A phenylalanine sits among the strands of the binding site on SecB, a preprotein translocase subunit from Moraxellaceae, with aliphatic and acidic residues around it. The binder is a nanobody (VHH), and both chains are numbered sequentially, without an antibody numbering scheme. All structures and binding outcomes here are computed predictions, untested by experiment.

Target sequence: MNIQLISTKAVAIDLSPLEDILEGDMENETNFSFDFNPVFDDNLEFANKFLVAYFGEMRSYKEQFECKVVYIAEFEVDETITSDFLKGNFALINAPAIGYPYFRAFYSNFLLNAGYEPKILPTINFVQLRDDKLKEMDKHPEA

Starting nanobody: DVQLQASGGGSVQAGGSLRLSCVASQNSFRFYELGWYRQVPGSQRERVALILVDYTFYAGSVEGRFTISRDNAKNSIYLQMNNLKPEDSAVYYCRAENRREYWGQGTQVTVSS

Modelled complex:
């Protein structure tokens, strides 16, 4: 199976003052929370395409901001996608790993252009995240 | 924590329509993957529809009959269910996810032949 990144897009961005302003809290100056989900539509129009959604939230106590981003990477495959595809390595490792550098670069560049200090988003272990997501799918396989 | 409250279920004849609503306690719903799932007793929950910002996704069994939408000002999502069939009878749950998942308590939909 061959996968191609077709496009990327930031689809939601919120940069705002930190909701909980905790003066003097030096222990967690910057927090970054990250997750991703592969999604596809099982109608005929999307039989060979799927998306990876990236969810990021950064809070900086030093710079007193919160930034939330939802980012989409669209992929096309050379085969018809089945329901088991979302549990496979292409959806949970390969595609997320291909799209993540674009998400990371967008996030860092957006904040830099907004006047904040340069931010380096972490390296992500997608193999570990795949394992975690499979565990969650098994907790709620059909509900 | 996000608290979700689903409503709008009920009994309807086959071919009828219902509109489900789900209200969230949080102010900004647009940063969540939002959806409707359904479950019949003895089966697992199945995905019915998702909305992610402007992207919508549907199970094949409901494509063309159901429409998911949202109202960010009301922190609400909706599921418009048209041309209902007896096999659509289930408890419907709304779900919101951004790194953590949150579920509503469910609302019963019963479709009579």
């Amino acid at each position: 199976m061959n996968i191609q990144l077709i496009s990327t897009k930031a689809v939601a961005i919120d940069l705002s003052p930190l909701e909980d302003i905790l003066e003097g809290d030096m222990e967690n100056e910057t927090n970054f929370s990250f997750d991703f989900n592969p999604v596809f539509d099982d109608n005929l129009e999307f039989a060979n395409k799927f998306l990876v959604a990236y969810f990021g939230e950064m809070r900086s106590y030093k710079e007193q901001f919160e930034c939330k981003v939802v980012y989409i990477a669209e992929f096309e495959v050379d085969e018809t996608i089945t329901s088991d595809f979302l549990k496979g390595n292409f959806a949970l490792i390969n595609a997320p790993a291909i799209g993540y550098p674009y998400f990371r670069a967008f996030y860092s560049n957006f904040l830099l252009n907004a006047g904040y200090e340069p931010k380096i988003l972490p390296t992500i272990n997608f193999v570990q995240l795949r394992d975690d997501k499979l565990k969650e799918m098994d907790k709620h396989p059909e509900a | 924590d996000v608290q979700l409250q689903a409503s709008g279920g009920g009994s309807v004849q086959a071919g009828g329509s219902l509109r489900l609503s789900c209200v969230a306690s949080q102010n900004s719903f647009r940063f969540y993957e939002l959806g409707w799932y359904r479950q019949v007793p003895g089966s697992q929950r199945e995905r019915v529809a998702l909305i992610l910002v402007d992207y919508t996704f549907y199970a094949g069994s409901v494509e063309g009959r159901f429409t998911i939408s949202r109202d960010n000002a009301k922190n609400s999502i909706y599921l418009q269910m048209n041309n209902l069939k007896p096999e659509d009878s289930a408890v419907y749950y709304c779900r919101a996810e951004n790194r953590r998942e949150y579920w509503g308590q469910g609302t019963q939909v019963t479709v009579s032949s």

That phenylalanine, target F55, initially meets L52 of the nanobody's CDR2 and N98 of its CDR3. In CDR1, F31 rests on target A12, I13, D14, K68 and V70, while CDR2 residue F57 covers target V39, F40, D41 and L51. Each trial mutates the working design, the best so far, and is compared with it.

## Trial 1: Y55R

With Y55R in CDR2, the nanobody is predicted to bind more weakly. The tyrosine lies against target L51 and I72, whereas the arginine reaches only L51. Reduced cover of this hydrophobic pair may be the cost here, although binder L52 picks up target A53.

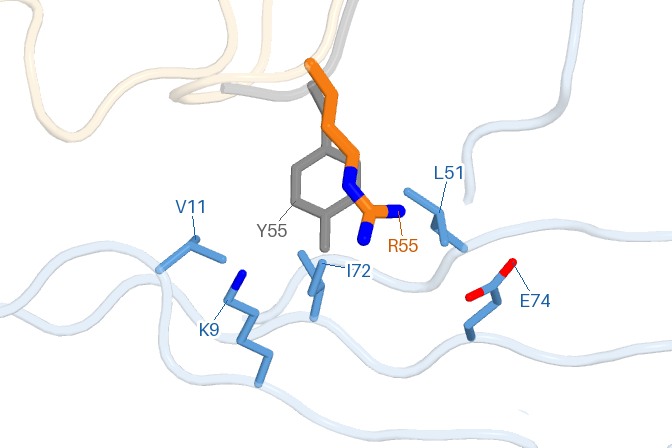
Y55R beside target K9, V11, L51 and I72, with the old side chain gray, the new one orange and target residues blue. Only one of the repeated predictions is pictured each time, with dashes for its possible hydrogen bonds; the text follows the consensus of the predictions, so the two can differ.

## Trial 2: Y55E

Y55E also decreases predicted affinity. Glutamate holds neither target L51 nor I72, and binder R99 slips off target F34. A short, charged side chain is probably a poor partner for these aliphatic residues.

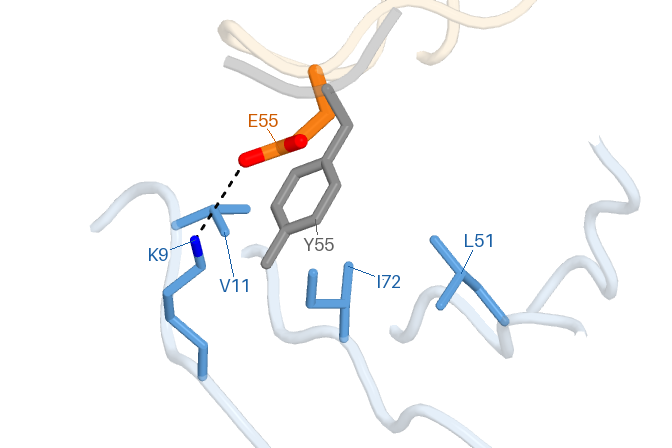
Y55E with target K9, V11, L51 and I72.

## Trial 3: L52Y

L52Y, in CDR2, is predicted to be very harmful. The leucine fits against target F55 and I72, but the tyrosine variant cannot be placed reliably on the target. The ring may be too bulky, though there are no new contacts to check this against.

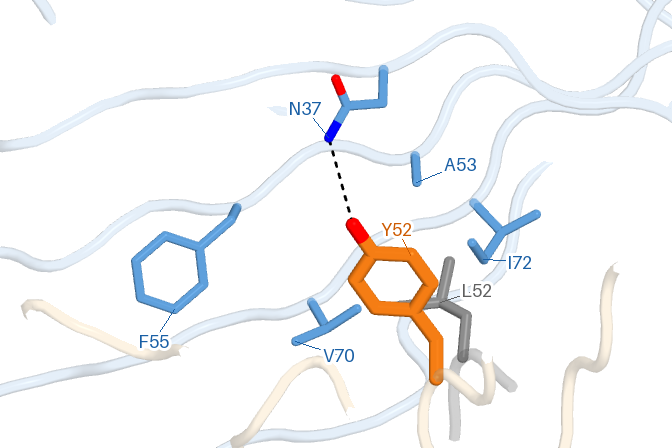
L52Y among target A53, F55, V70 and I72.

## Trial 4: E101M

Predicted affinity increases with E101M in CDR3, and the mutation is carried forward. The glutamate hydrogen-bonds to target H140 but lies near the negative charge of target E136. Methionine gives up that bond and rests against E136, plausibly trading repulsion for packing. Elsewhere, binder S28 gains a hydrogen bond to target K68, and binder R47 a salt bridge to target D42.

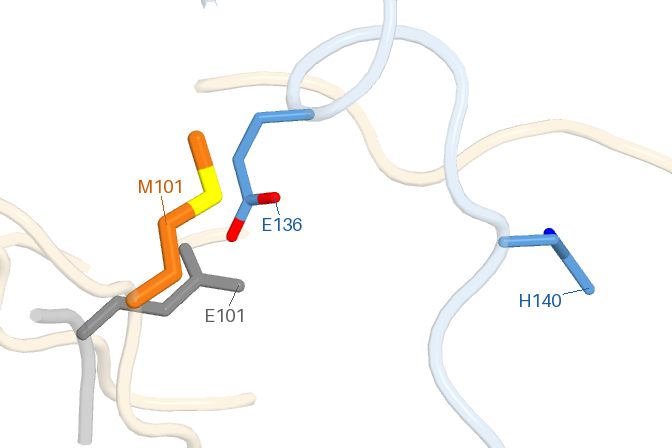
E101M next to target E136 and H140.

## Trial 5: Y32W+Y55L

Y32W+Y55L leaves predicted affinity about the same and is not kept. In CDR1, Y32 only grazes target F55, and tryptophan finds no lasting partner. At binder position 55, leucine touches target I72 in place of the tyrosine's current partners, V11 and L51, so one hydrophobic contact may substitute for another.

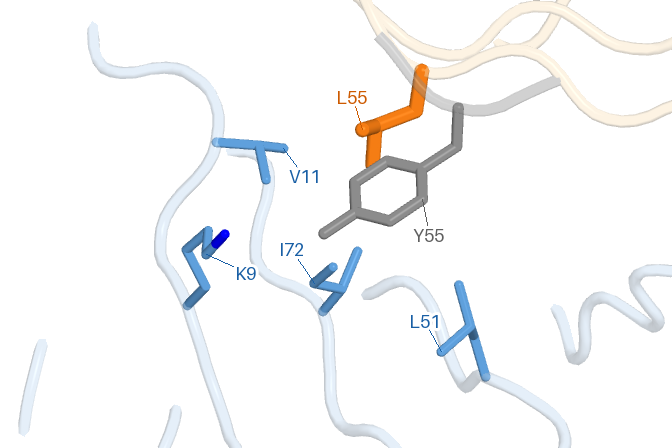
Y55L with target V11, L51 and I72.

## Trial 6: N98F+R99T

The CDR3 double mutant N98F+R99T is predicted to bind more tightly and becomes the working design. Where asparagine meets only target F55, phenylalanine extends across F55, G56, K68 and V70. Threonine sacrifices the arginine's salt bridge to target E57 and hydrogen bonds to S33 and D35, but settles against S33, F34, F55 and G56. Broader packing around target F55 appears to outweigh the polar losses, although neither mutation can be credited alone.

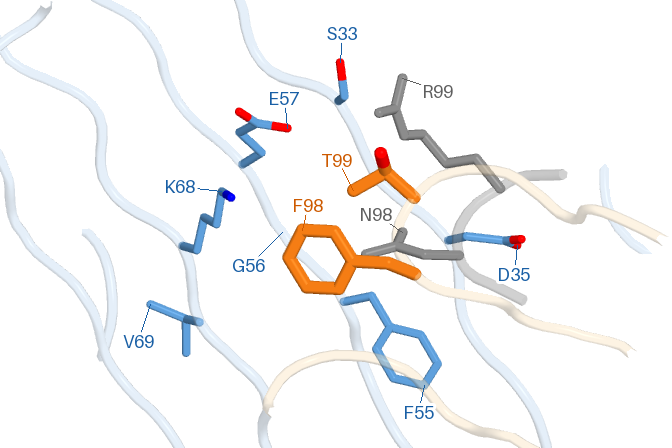
N98F+R99T over target S33, F55, G56, E57 and K68.

## Trial 7: E33K+Y55L+F98Y+T99S

Predicted affinity decreases sharply with E33K+Y55L+F98Y+T99S. These mutations alter CDR1 residue E33, which hydrogen-bonds to target N37, along with the side chain on target L51 and the CDR3 pair on target F55 and G56. No dependable binding arrangement emerges, so contacts cannot identify the cause.

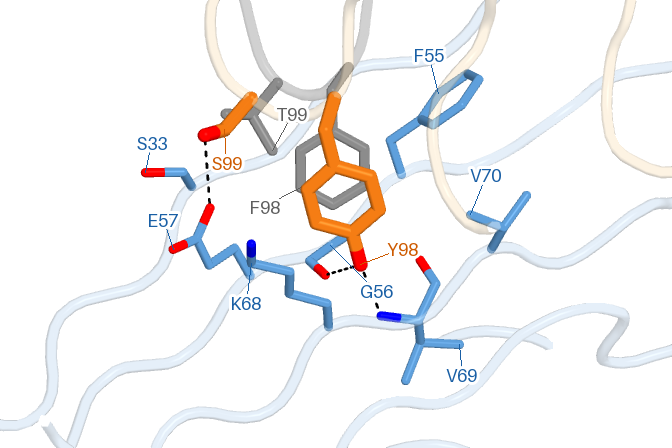
F98Y+T99S near target S33, F55, G56, K68 and V70.

## Trial 8: V53M+E97R+T99L+M101T

V53M+E97R+T99L+M101T is predicted to be harmful. In CDR3, R97 forms a salt bridge with target D35 and hydrogen bonds with F36 and N37, but faces the positive charge of K133, the glutamate's former partner. One repulsion thus seems to replace another. Binder T101 loses target E136 and binder L99 loses target G56, while M53 in CDR2 gains packing against target V11 and A12.

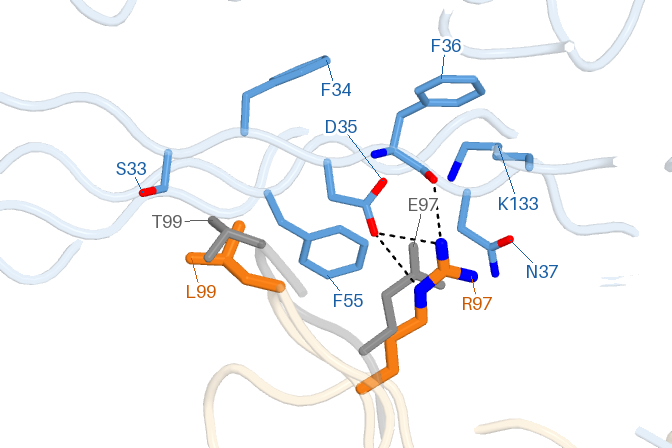
E97R+T99L with target S33, D35, N37, F55 and K133.

## Trial 9: F31M+F57P+A59R+T99H

The nanobody carrying F31M+F57P+A59R+T99H is predicted to bind more weakly. Binder M31 preserves the phenylalanine's contacts and adds target V69, binder H99 hydrogen-bonds to target E57 but leaves F55 and G56, and binder R59 has no stable partner. Proline at binder position 57 retains only target L51. Uncovering target V39, F40 and D41 is a plausible cause, though not an isolated one.

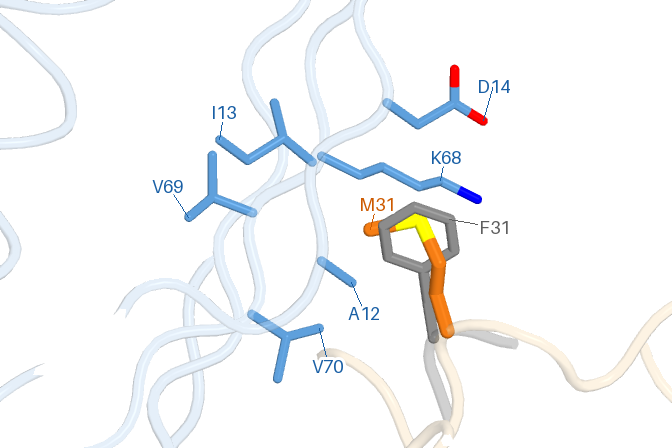
F31M against target A12, I13, D14, K68, V69 and V70.

## Trial 10: R30H+F57Y

R30H+F57Y decreases predicted affinity. CDR1 residue R30 hardly reaches target I13, and histidine makes no persistent contact. The larger change is at binder position 57, where tyrosine keeps target F40 but loses V39, D41 and L51, suggesting that the added hydroxyl is hard to accommodate.

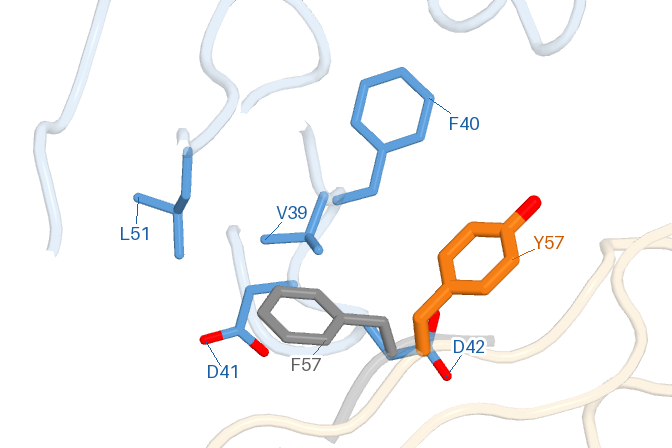
F57Y beside target V39, F40, D41 and L51.

## Trial 11: L50G

L50G in CDR2 is predicted to be harmless, but brings no gain and is not adopted. The leucine merely brushes target V39, so glycine removes little from the interface, and binder L52 gains a contact with target V70.

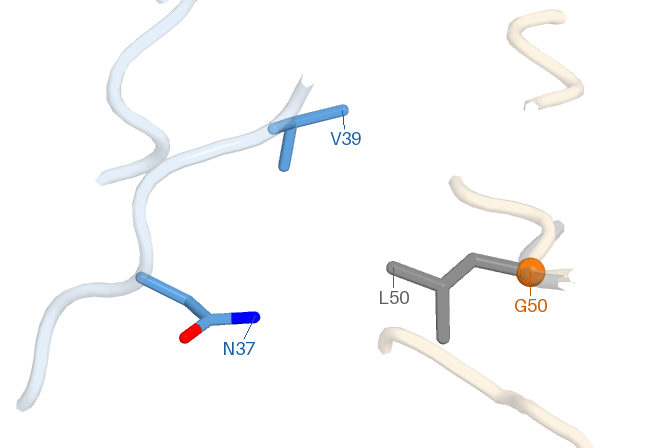
L50G near target N37 and V39.

## Trial 12: F31W+L50M+L52I+R95Y

Weaker binding is predicted for F31W+L50M+L52I+R95Y. Despite its size, binder W31 covers less than phenylalanine, losing the hydrophobic target residues I13 and V70, which may contribute to the decline. Binder I52 stays on target F55 and binder M50 reaches target V39. In CDR3, Y95 lacks even the arginine's marginal contacts with target N37 and M137.

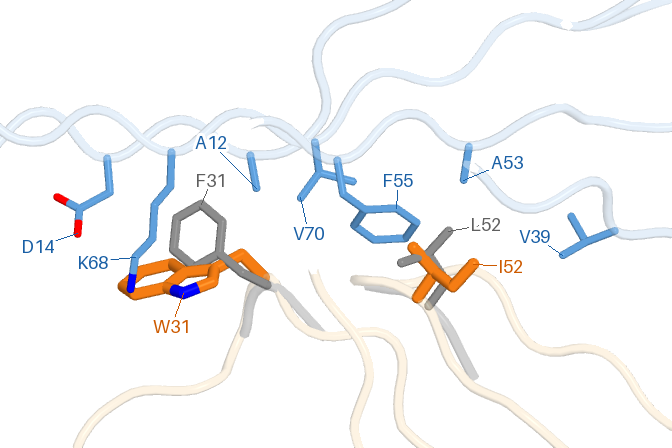
F31W+L52I with target A12, D14, F55, K68 and V70.

## Trial 13: L52W

With L52W alone, the nanobody is predicted to bind much more weakly. Tryptophan touches target V39, A53, F55, V70 and I72, where leucine now touches only F55. However, binder Y37, Q44 and R45 lose their respective contacts with target M137, K87 and K139. Taken with L52Y, this suggests that a large ring here keeps the rest of the nanobody from seating properly.

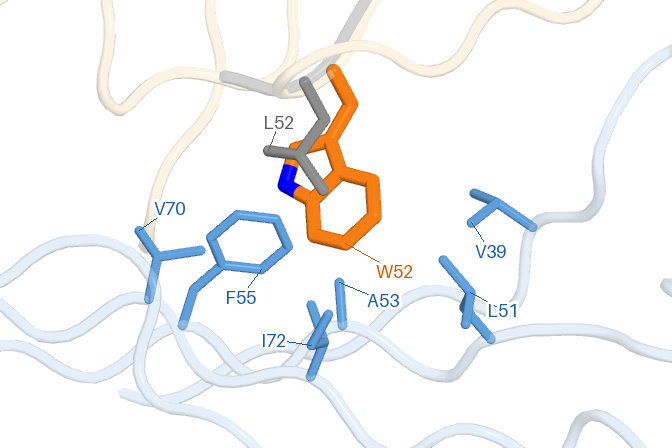
L52W among target V39, A53, F55, V70 and I72.

## Trial 14: F57D+Y58D+R95S+E97Y

F57D+Y58D+R95S+E97Y is predicted to be harmful. Both CDR2 aspartates lie near target D42, where repulsion is likely despite a backbone hydrogen bond from binder D58, and binder D57 retains packing only with target F40. In CDR3, S95 makes no lasting contact, while Y97 hydrogen-bonds to target D35 and lies against N37 and F55. The whole nanobody also shifts, making the loss hard to assign.

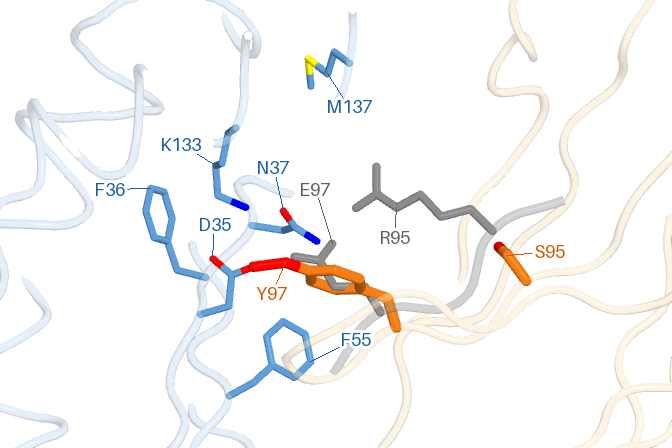
R95S+E97Y with target D35, N37, F55, K133 and M137.

## Trial 15: E97Q

E97Q increases predicted affinity and joins the working design. The glutamate forms a salt bridge with target K133 but sits close to the like-charged D35. Glutamine, similar in size but neutral, instead hydrogen-bonds to target D35 and the F36 backbone and rests on F55. An amide apparently suits a position between opposite charges. Binder R47 also recovers its salt bridge to target D42.

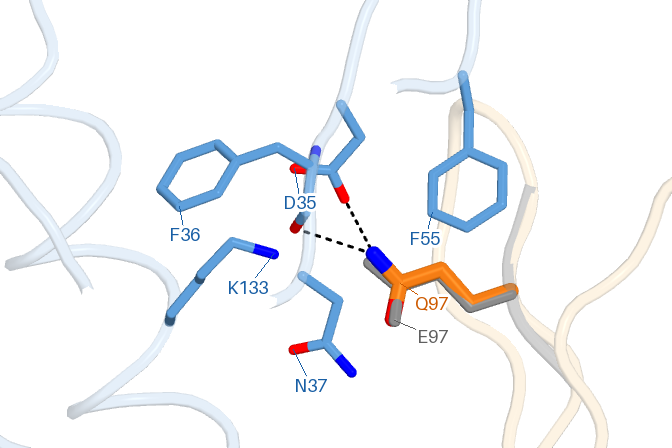
E97Q amid target D35, F36, N37, F55 and K133.

## Trial 16: E33M+T56I+F98S+M101E

Predicted affinity is essentially unchanged by E33M+T56I+F98S+M101E, and the working design stands. Binder S98 abandons most of the ring's packing, binder E101 restores a negative charge beside target E136, and binder I56 remains peripheral. Binder M33 loses the hydrogen bond to target N37 but adds packing on V39. This and new contacts elsewhere, including a backbone hydrogen bond between binder R45 and target M137, may offset the losses.

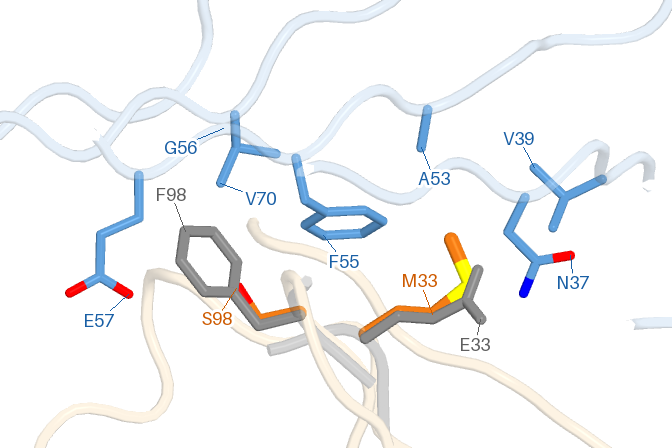
E33M+F98S near target N37, V39, F55, G56 and V70.

## Trial 17: L34M+Y55R+T56I+M101Y

L34M+Y55R+T56I+M101Y is predicted to be helpful, and all four mutations are retained. Binder R55 reaches both target L51 and I72, despite the nearby positive charge of K9, whereas the tyrosine it replaces touches only L51. In trial 1 the same mutation lost I72, so its effect may depend on context. Binder Y101 stays on target E136, binder I56 still only skims target D41, and binder M34 has no stable target partner. Binder S28, L52 and V53 gain packing on target K68, A53 and V70, respectively, but no single mutation can claim the improvement.

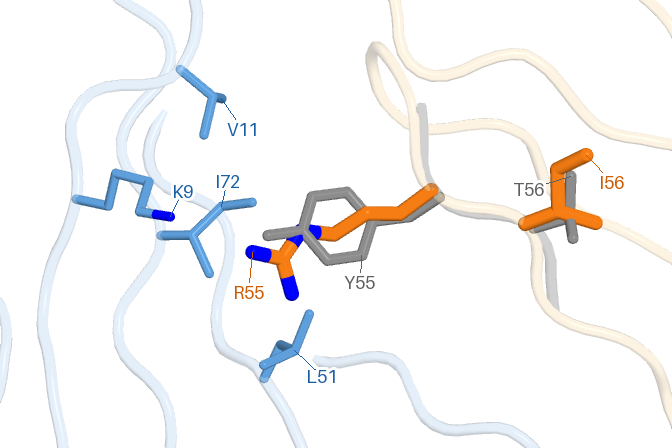
Y55R+T56I with target K9, V11, L51 and I72.

## What the target asks of a binder

The best design carries L34M+Y55R+T56I+E97Q+N98F+R99T+E101Y relative to the start. It is predicted to bind far more tightly, with a confidently modelled interface.

Final nanobody: DVQLQASGGGSVQAGGSLRLSCVASQNSFRFYEMGWYRQVPGSQRERVALILVDRIFYAGSVEGRFTISRDNAKNSIYLQMNNLKPEDSAVYYCRAQFTRYYWGQGTQVTVSS

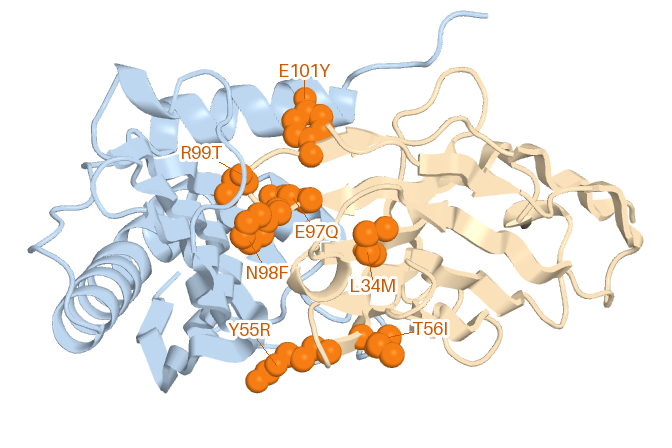
The final complex, with the target pale blue, the binder pale orange and side chains that differ from the start as orange spheres.

The predictions favor hydrophobic side chains of well-matched size across the target's strands. Binder F31 covers the patch around target I13 and V70, binder F57 covers target V39, F40 and L51, and every combination replacing either fares worse. Around target F55, they favor leucine at binder position 52 and the pair F98 and T99, although F98 can be lost without net cost in one combination. Binder position 55 accepts several side chains able to reach target L51 or I72, depending on context.

Near the target's acidic residues, the predictions favor neutral partners: glutamine at binder position 97 to hydrogen-bond with target D35, and methionine or tyrosine at position 101 to lie against target E136. They disfavor glutamate at binder position 55, probably aspartates facing target D42, and above all a large aromatic ring at binder position 52, even when it adds local contacts.